Recognition of a HicA-family toxin by a nanobody

A protein surface that mixes charged side chains, hydrocarbon and exposed backbone poses a chemical problem: a binder must cover the nonpolar parts while finding partners for the polar groups it removes from water. The site studied here, on a HicA-family addiction module toxin from the Parcubacteria group, spread these features over a helix, a strand and nearby loops. All structures were computed, and every outcome reflects a prediction about the interface rather than a measured affinity.

Target sequence: MSNDIKHKDLYLKLGNIKRAEEWLKAAETLNLRICGGGKHPYTIRDPKKPDDNGKGSLIAVIQTTLHKTINQKIFKEILKFGIPEEDIWRALDLL

Starting nanobody: QVQLVESGGGSVQAGGSLRLSCVASGDISSVVLYGWFRQAPGKEREGVAALSLLFRRTYYADSVKGRFTVSLDNAKNTVYLQMNSLKPEDTALYYCAASENYNTETLRPSLYAYWGQGTQVTVSA

Modelled complex:
Amino acid sequence: MSNDIKHKDLYLKLGNIKRAEEWLKAAETLNLRICGGGKHPYTIRDPKKPDDNGKGSLIAVIQTTLHKTINQKIFKEILKFGIPEEDIWRALDLL
Amino acid sequence: QVQLVESGGGSVQAGGSLRLSCVASGDISSVVLYGWFRQAPGKEREGVAALSLLFRRTYYADSVKGRFTVSLDNAKNTVYLQMNSLKPEDTALYYCAASENYNTETLRPSLYAYWGQGTQVTVSA
């Protein structure tokens, strides 16, 4: 699977995402599983592994402090899971 | 560990109302979804209503839309199900459930890891 980013302008502006809720809403749109944070950050997880809350289901950790580098990592982790790039941008309301 | 204790069940005539309560305790900080389910004798457990803590949204089975309302009192960690315009077909054992996991299938029982013991609702004609 290619990890090349087609929308480089949007990728460079990912620092504009400031709140975990923006990623959680995107994960909902993408039909991914969201695991609650409690005393730790929220996670986005493989929906086909509903009983696995360990590393095997983990797609991304949604850090409580979001900046460009963290958001770019989250984006790439969702992409690596196999979600098409355009679907991720649409789920973020950026396309 | 999450503990859930339902109350407020009982007998009522058709057209009546009941309010169910569910007190959540234990390690509830990771809970993102509360649900109400029901099971009539000889039938499978079905989702009735759910409340997402992530998005502050409510979800309802088609058979109860407009009649039932789910809500949460965060201060008391108590989930409510207000049931209005009750019908005999609403007769069931009603369960409160909680999940640390969210996806769009909010009324599927398999999404929920924590369950109360249930409270009986009986609606007579």

Residues are numbered sequentially along each chain, without an antibody numbering scheme. In the starting model, the binder's CDR2 lay against target Leu24, Lys25 and Glu28 on the helix, Ile34 on the strand and Tyr42 in a loop. CDR3 ran along target Arg33, Ile34 and Gly36 and also reached Glu28. Each variant was made from, and compared with, the best design so far, called the working design.

1. F55M in CDR2 was combined with E100W in CDR3. Phe55 had rested against target Leu24, Lys25, Glu28 and Ile34, while Glu100 shared a backbone hydrogen bond with target Gly36. The variant was predicted to bind far worse. The pose shifted: Met55 missed Ile34, the Trp100 backbone bonded to target Gly38, and binder Asn101 let go of target Arg33. Either mutation could have caused the displacement.

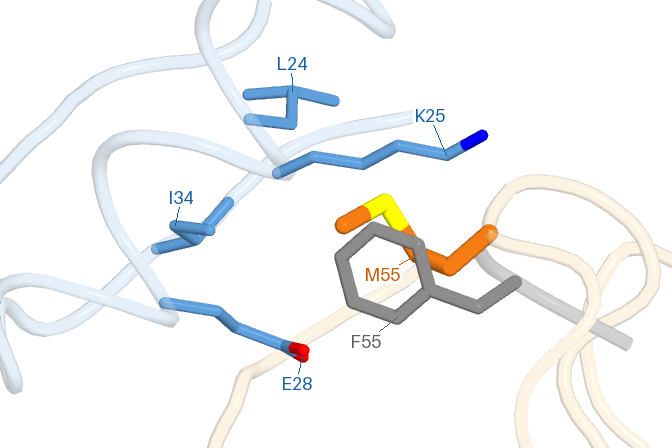
F55M beside target Leu24, Lys25, Glu28 and Ile34, with the old side chain gray, the new one orange and target residues blue. Each close-up shows one of several predicted models, with close polar atoms joined by dashes; the text follows the consensus of the predictions, so the two can differ.

2. F55V alone replaced the ring that spanned the target helix and Ile34. It was expected to reduce affinity sharply. No reliable binding arrangement emerged, so new contacts could not be assigned. Valine was probably too short to cover the same surface.

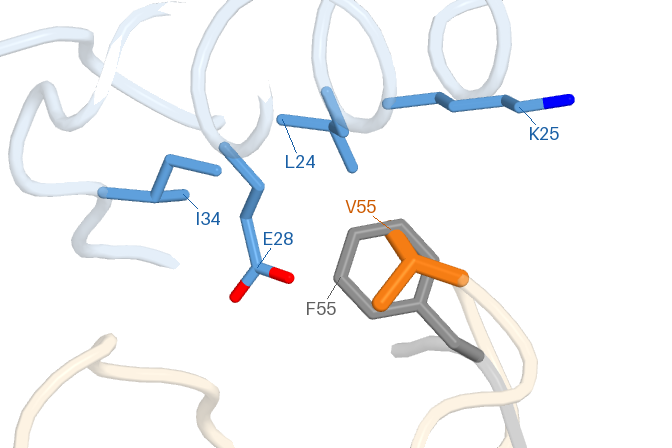
F55V with target Leu24, Lys25, Glu28 and Ile34.

3. Y102F removed a hydroxyl from CDR3. Tyr102 had hydrogen-bonded to target Glu28, lain against Glu28 and Ile34, and paired its backbone with that of Ile34. The predicted effect was strongly negative, and the binder's placement became uncertain. Since the ring was retained, the hydroxyl's bond to the carboxylate was probably an important anchor.

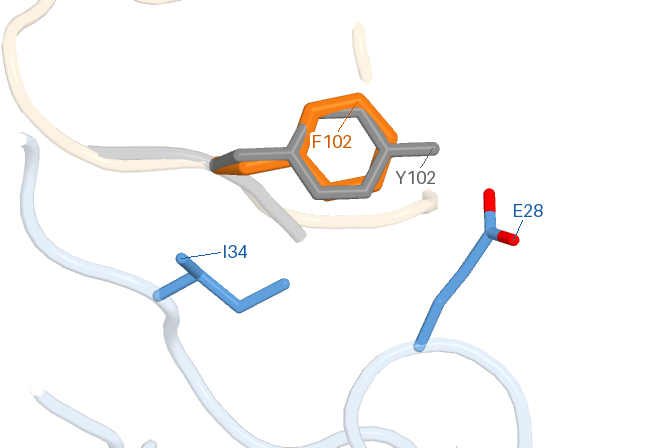
Y102F laid onto the earlier design's pose, with target Glu28 and Ile34.

4. S30R in CDR1 accompanied T106P in CDR3. Ser30 had grazed target Gly36, Gly37 and Gly38, whereas Thr106 had no persistent contact. The pair was predicted to diminish binding. Arg30 lay against Gly36 and Gly37 and hydrogen-bonded to their backbone, and Pro106 stayed out of the interface. These contacts did not explain the loss, although proline may have constrained CDR3 unfavorably.

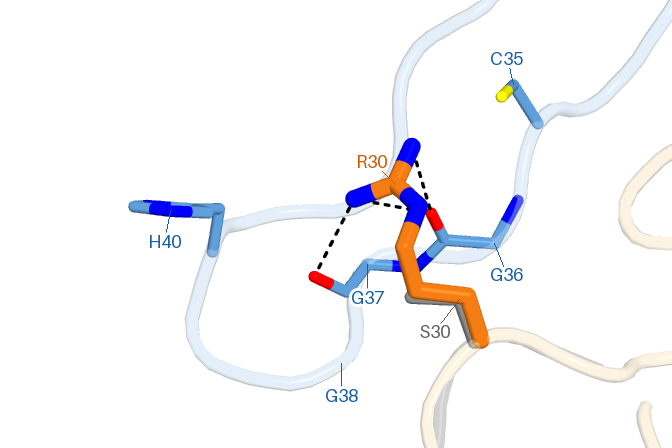
S30R with target Cys35, Gly36, Gly37, Gly38 and His40.

5. L54M exchanged the CDR2 leucine that touched target Ile34 and Tyr42 for an unbranched side chain. Much weaker binding was predicted, and the complex could not be modelled with confidence. Methionine is also nonpolar, so the result suggested that shape or rigidity mattered here.

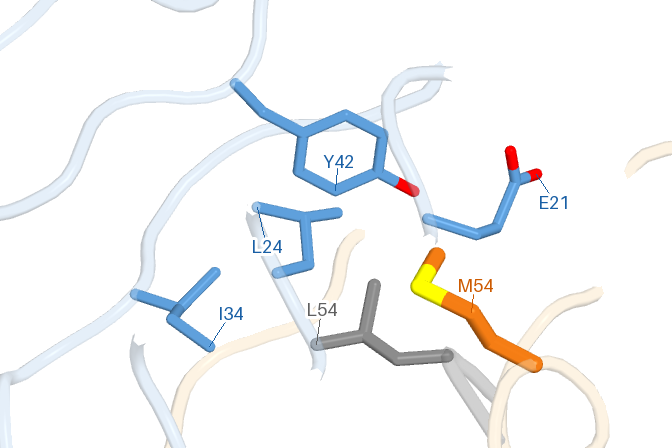
L54M with target Glu21, Leu24, Ile34 and Tyr42.

6. Y102N put a small amide in place of the tyrosine that engaged target Glu28 and Ile34. Affinity was expected to fall steeply, and no dependable pose was found. Asparagine can donate hydrogen bonds, but presumably lacked the reach and packing surface of tyrosine.

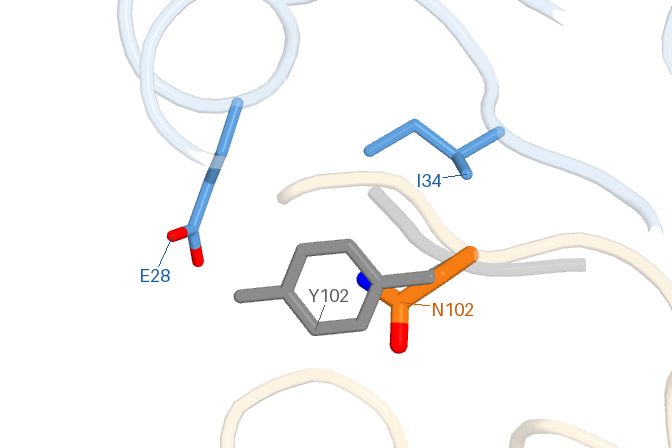
Y102N with target Glu28 and Ile34.

7. S29Y in CDR1 was paired with N101R in CDR3. Ser29 had brushed target Gly38 and Lys39, and Asn101 had both leaned on and hydrogen-bonded to target Arg33. The variant was predicted to bind far worse. It adopted a different pose, with Tyr29 making no lasting contact and Arg101 only skimming the target from Cys35 to Gly38 and at His40. Repulsion between Arg101 and Arg33 was a plausible cause, though neither mutation was tested alone.

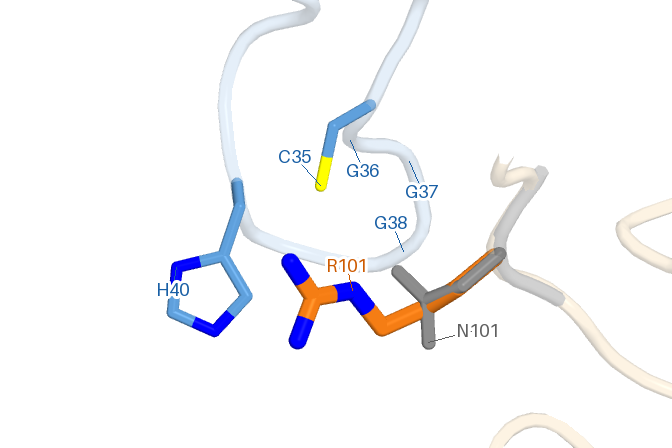
N101R with target Cys35, Gly36, Gly37, Gly38 and His40, the old binder laid onto the new pose.

8. L54I in CDR2 came with T104R in CDR3. Leu54 had contacted target Ile34 and Tyr42, while Thr104 lay at the fringe of target Glu28 and Asn31. Together they were predicted to boost binding, and both entered the working design. Ile54 kept the leucine's partners and added target Leu24, and Arg104 settled against Glu28. Closer packing at either position could have accounted for the gain.

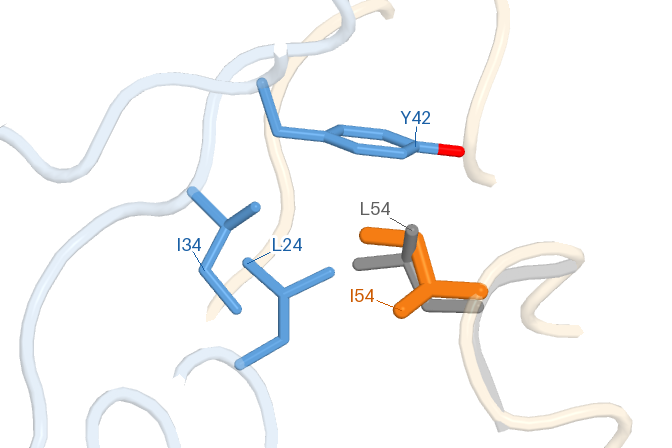
L54I with target Leu24, Ile34 and Tyr42.

9. F55P and Y102K removed both the ring covering target Leu24, Lys25, Glu28 and Ile34 and the tyrosine bonded to Glu28. The predicted effect was negative. Pro55 still met the helix, and Lys102 formed a salt bridge with Glu28 and kept the backbone bond to Ile34. However, binder positions 54, 55 and 102 all ceased to pack against Ile34, a loss that the new charge pair apparently did not repay.

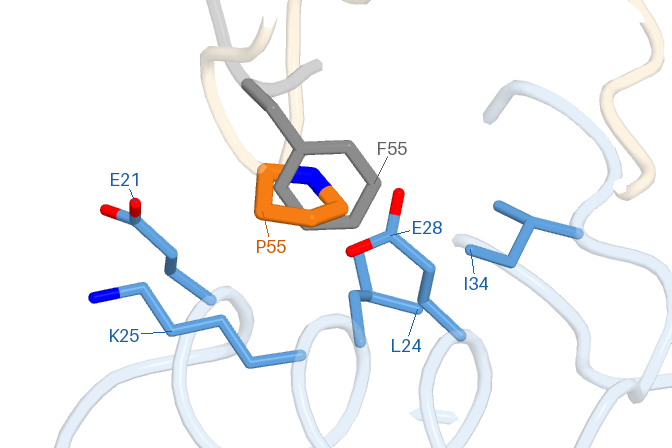
F55P with target Glu21, Leu24, Lys25, Glu28 and Ile34.

10. R104T restored threonine where arginine had rested on target Glu28. Predicted binding was essentially unchanged, and the working design kept Arg104. Thr104 also lay against Glu28. Because this variant differed from the start only by L54I, it pointed to isoleucine as the main source of the earlier gain, perhaps because its branching suited the patch formed by target Leu24, Ile34 and Tyr42.

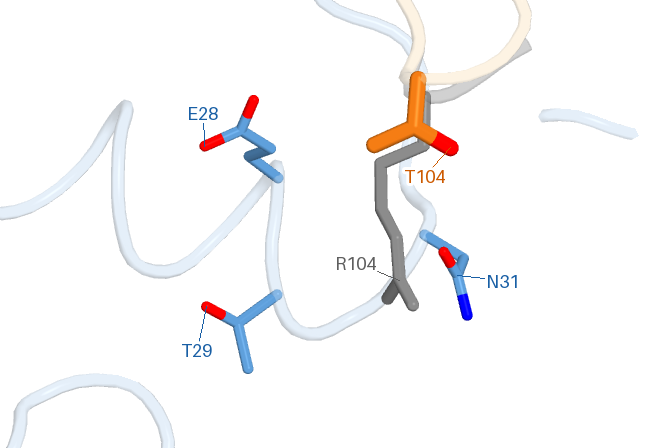
R104T with target Glu28, Thr29 and Asn31.

11. N103L changed a CDR3 asparagine that had made only glancing contact with target Leu32. The mutation was expected to enhance affinity greatly and was carried forward. Leu103 packed against target Arg33. Although arginine is charged at its tip, its methylene groups offer a nonpolar surface, which leucine probably covered better than a polar amide could.

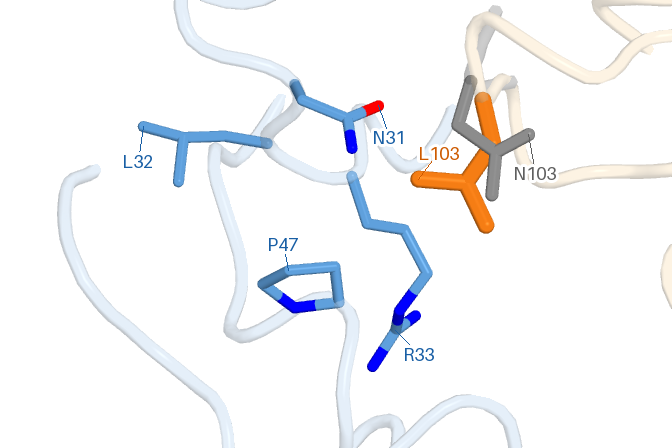
N103L with target Asn31, Leu32, Arg33 and Pro47.

12. F55M, now on its own, replaced the ring lying across target Leu24, Lys25, Glu28 and Ile34. It was predicted to diminish binding severely. Met55 retained only Glu28, and binder Tyr102 lost its hydrogen bond to that residue. New contacts from binder Leu103 to target Pro47 and from binder Arg104 to the Glu28 backbone did not compensate. The ring may therefore have supported neighboring interactions as well as its own.

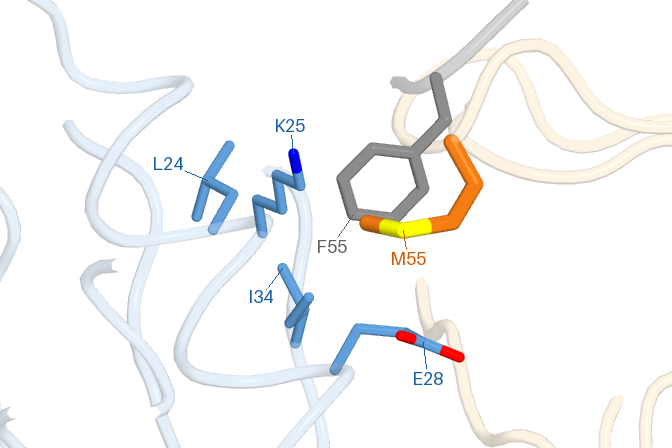
F55M with target Leu24, Lys25, Glu28 and Ile34.

13. F55Y was combined with R104L. Phe55 had bridged the target helix and Ile34, and Arg104 by now touched target Glu28 and Asn31 and hydrogen-bonded to the Thr29 backbone. A large drop in affinity was predicted. Tyr55 bonded to the backbone of target Leu24 but gave up Lys25 and Ile34, Leu104 kept only Glu28, and binder Tyr102 no longer packed against Ile34. Accommodating the added hydroxyl may have displaced the ring, though R104L could also have contributed.

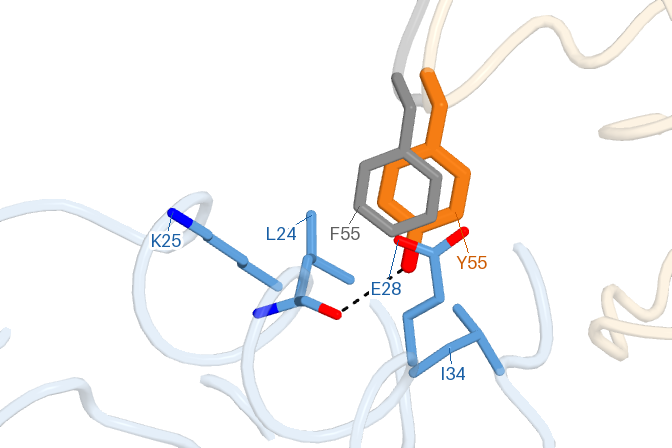
F55Y with target Leu24, Lys25, Glu28 and Ile34.

14. Y59S shortened a CDR2 tyrosine that scarcely reached target Glu28. The predicted effect was neutral, and the mutation was not kept. Ser59 had no regular partner on the target, and the ring it replaced had apparently contributed little.

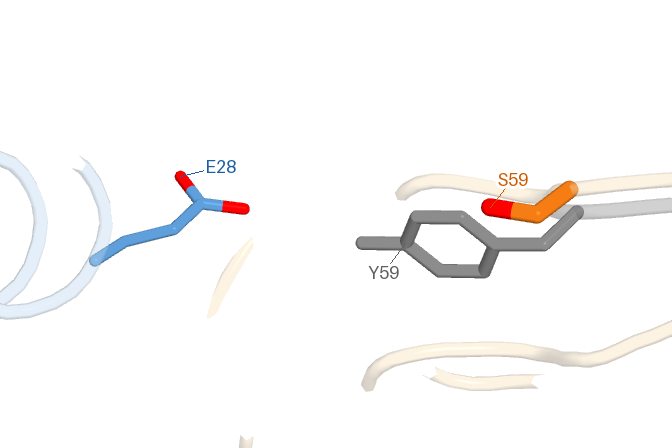
Y59S with target Glu28.

15. Y102L and E105G both altered CDR3, where Tyr102 had engaged target Glu28 and Ile34 and Glu105 had lightly touched target Asn31. This variant was predicted to bind worse. Leu102 preserved the packing and backbone bond with Ile34 but lost Glu28, as did binder Arg104, while Gly105 made no sustained contact. The missing bond to the carboxylate was a likely cost, possibly joined by extra loop flexibility from glycine.

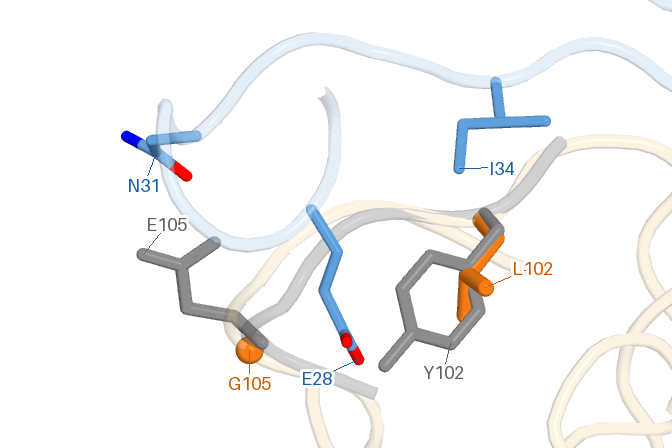
Y102L and E105G with target Glu28, Asn31 and Ile34.

16. Y102N was joined by L103E, changing the tyrosine on target Glu28 and Ile34 and the leucine on target Arg33. The pair was expected to reduce affinity. Asn102 kept only the backbone bond to Ile34, and Glu103 lay against Arg33 without forming a salt bridge. Glu28 gained a hydrogen bond from binder Tyr59 but lost its salt bridge with binder Arg57. Placing opposite charges side by side apparently did not make up for the lost interactions.

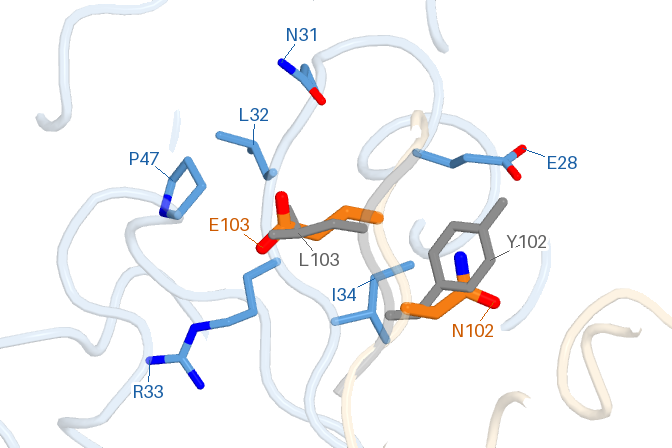
Y102N and L103E with target Glu28, Asn31, Leu32, Arg33, Ile34 and Pro47.

17. F55T and E100F replaced the ring on the target helix and Ile34 and the glutamate whose backbone bonded to target Gly36. The predicted effect was strongly negative. Phe100 kept that bond, but Thr55 lost target Leu24 and Ile34. Binder Thr55, Ser52 and Tyr59 hydrogen-bonded to target Glu28 while Tyr102 ceased to, and binder Ile54 and Asn101 lost their packing on target Tyr42 and Arg33, respectively. The new polar contacts seemed a poor exchange for the original fit, though the roles of the two mutations could not be separated.

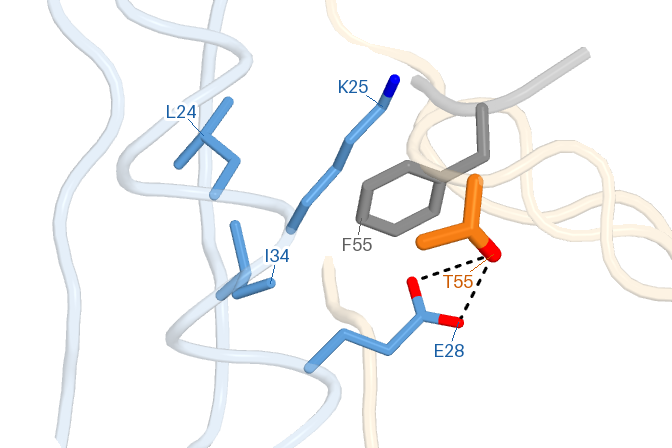
F55T with target Leu24, Lys25, Glu28 and Ile34.

18. Y59R introduced a positive charge where tyrosine had grazed target Glu28. The variant was predicted to bind about equally well, and Tyr59 was retained. Arg59 found no stable contact, which again suggested a peripheral position.

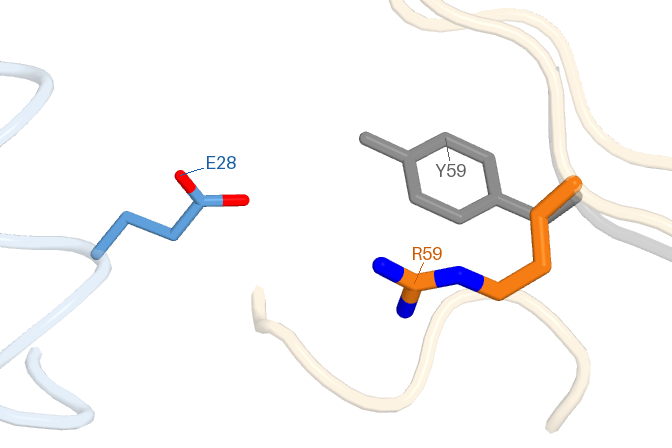
Y59R with target Glu28.

The best design overall was variant 11, carrying L54I, N103L and T104R. It was predicted to bind far better than the starting nanobody, and its interface was modelled with confidence.

Final nanobody: QVQLVESGGGSVQAGGSLRLSCVASGDISSVVLYGWFRQAPGKEREGVAALSLIFRRTYYADSVKGRFTVSLDNAKNTVYLQMNSLKPEDTALYYCAASENYLRETLRPSLYAYWGQGTQVTVSA

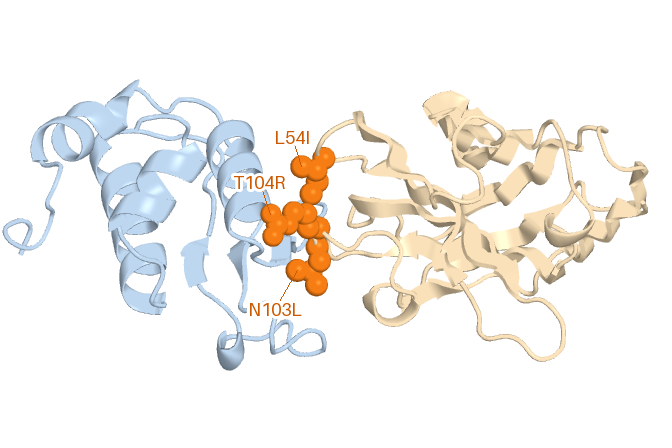
The whole final complex, with the target pale blue, the binder pale orange and side chains that differ from the start as orange spheres.

The predictions favored a binder that covered target Leu24 and Ile34 while satisfying the charge of nearby Glu28. In CDR2, this meant a branched nonpolar residue at 54, preferably isoleucine, and phenylalanine at 55, with Arg57 supplying a salt bridge to Glu28. In CDR3, it meant tyrosine at 102, with both ring and hydroxyl, and leucine at 103 against target Arg33. The favored pose also retained the bond from binder Asn101 to Arg33 and the backbone bonds from positions 100 and 102 to target Gly36 and Ile34. Binder position 59 tolerated varied side chains, and 104 accepted either arginine or threonine.

The predictions argued against methionine at 54, every tested replacement of Phe55 or Tyr102 and, less certainly, a positive charge at 101. Added hydrogen bonds or salt bridges did not rescue variants that gave up packing on target Ile34.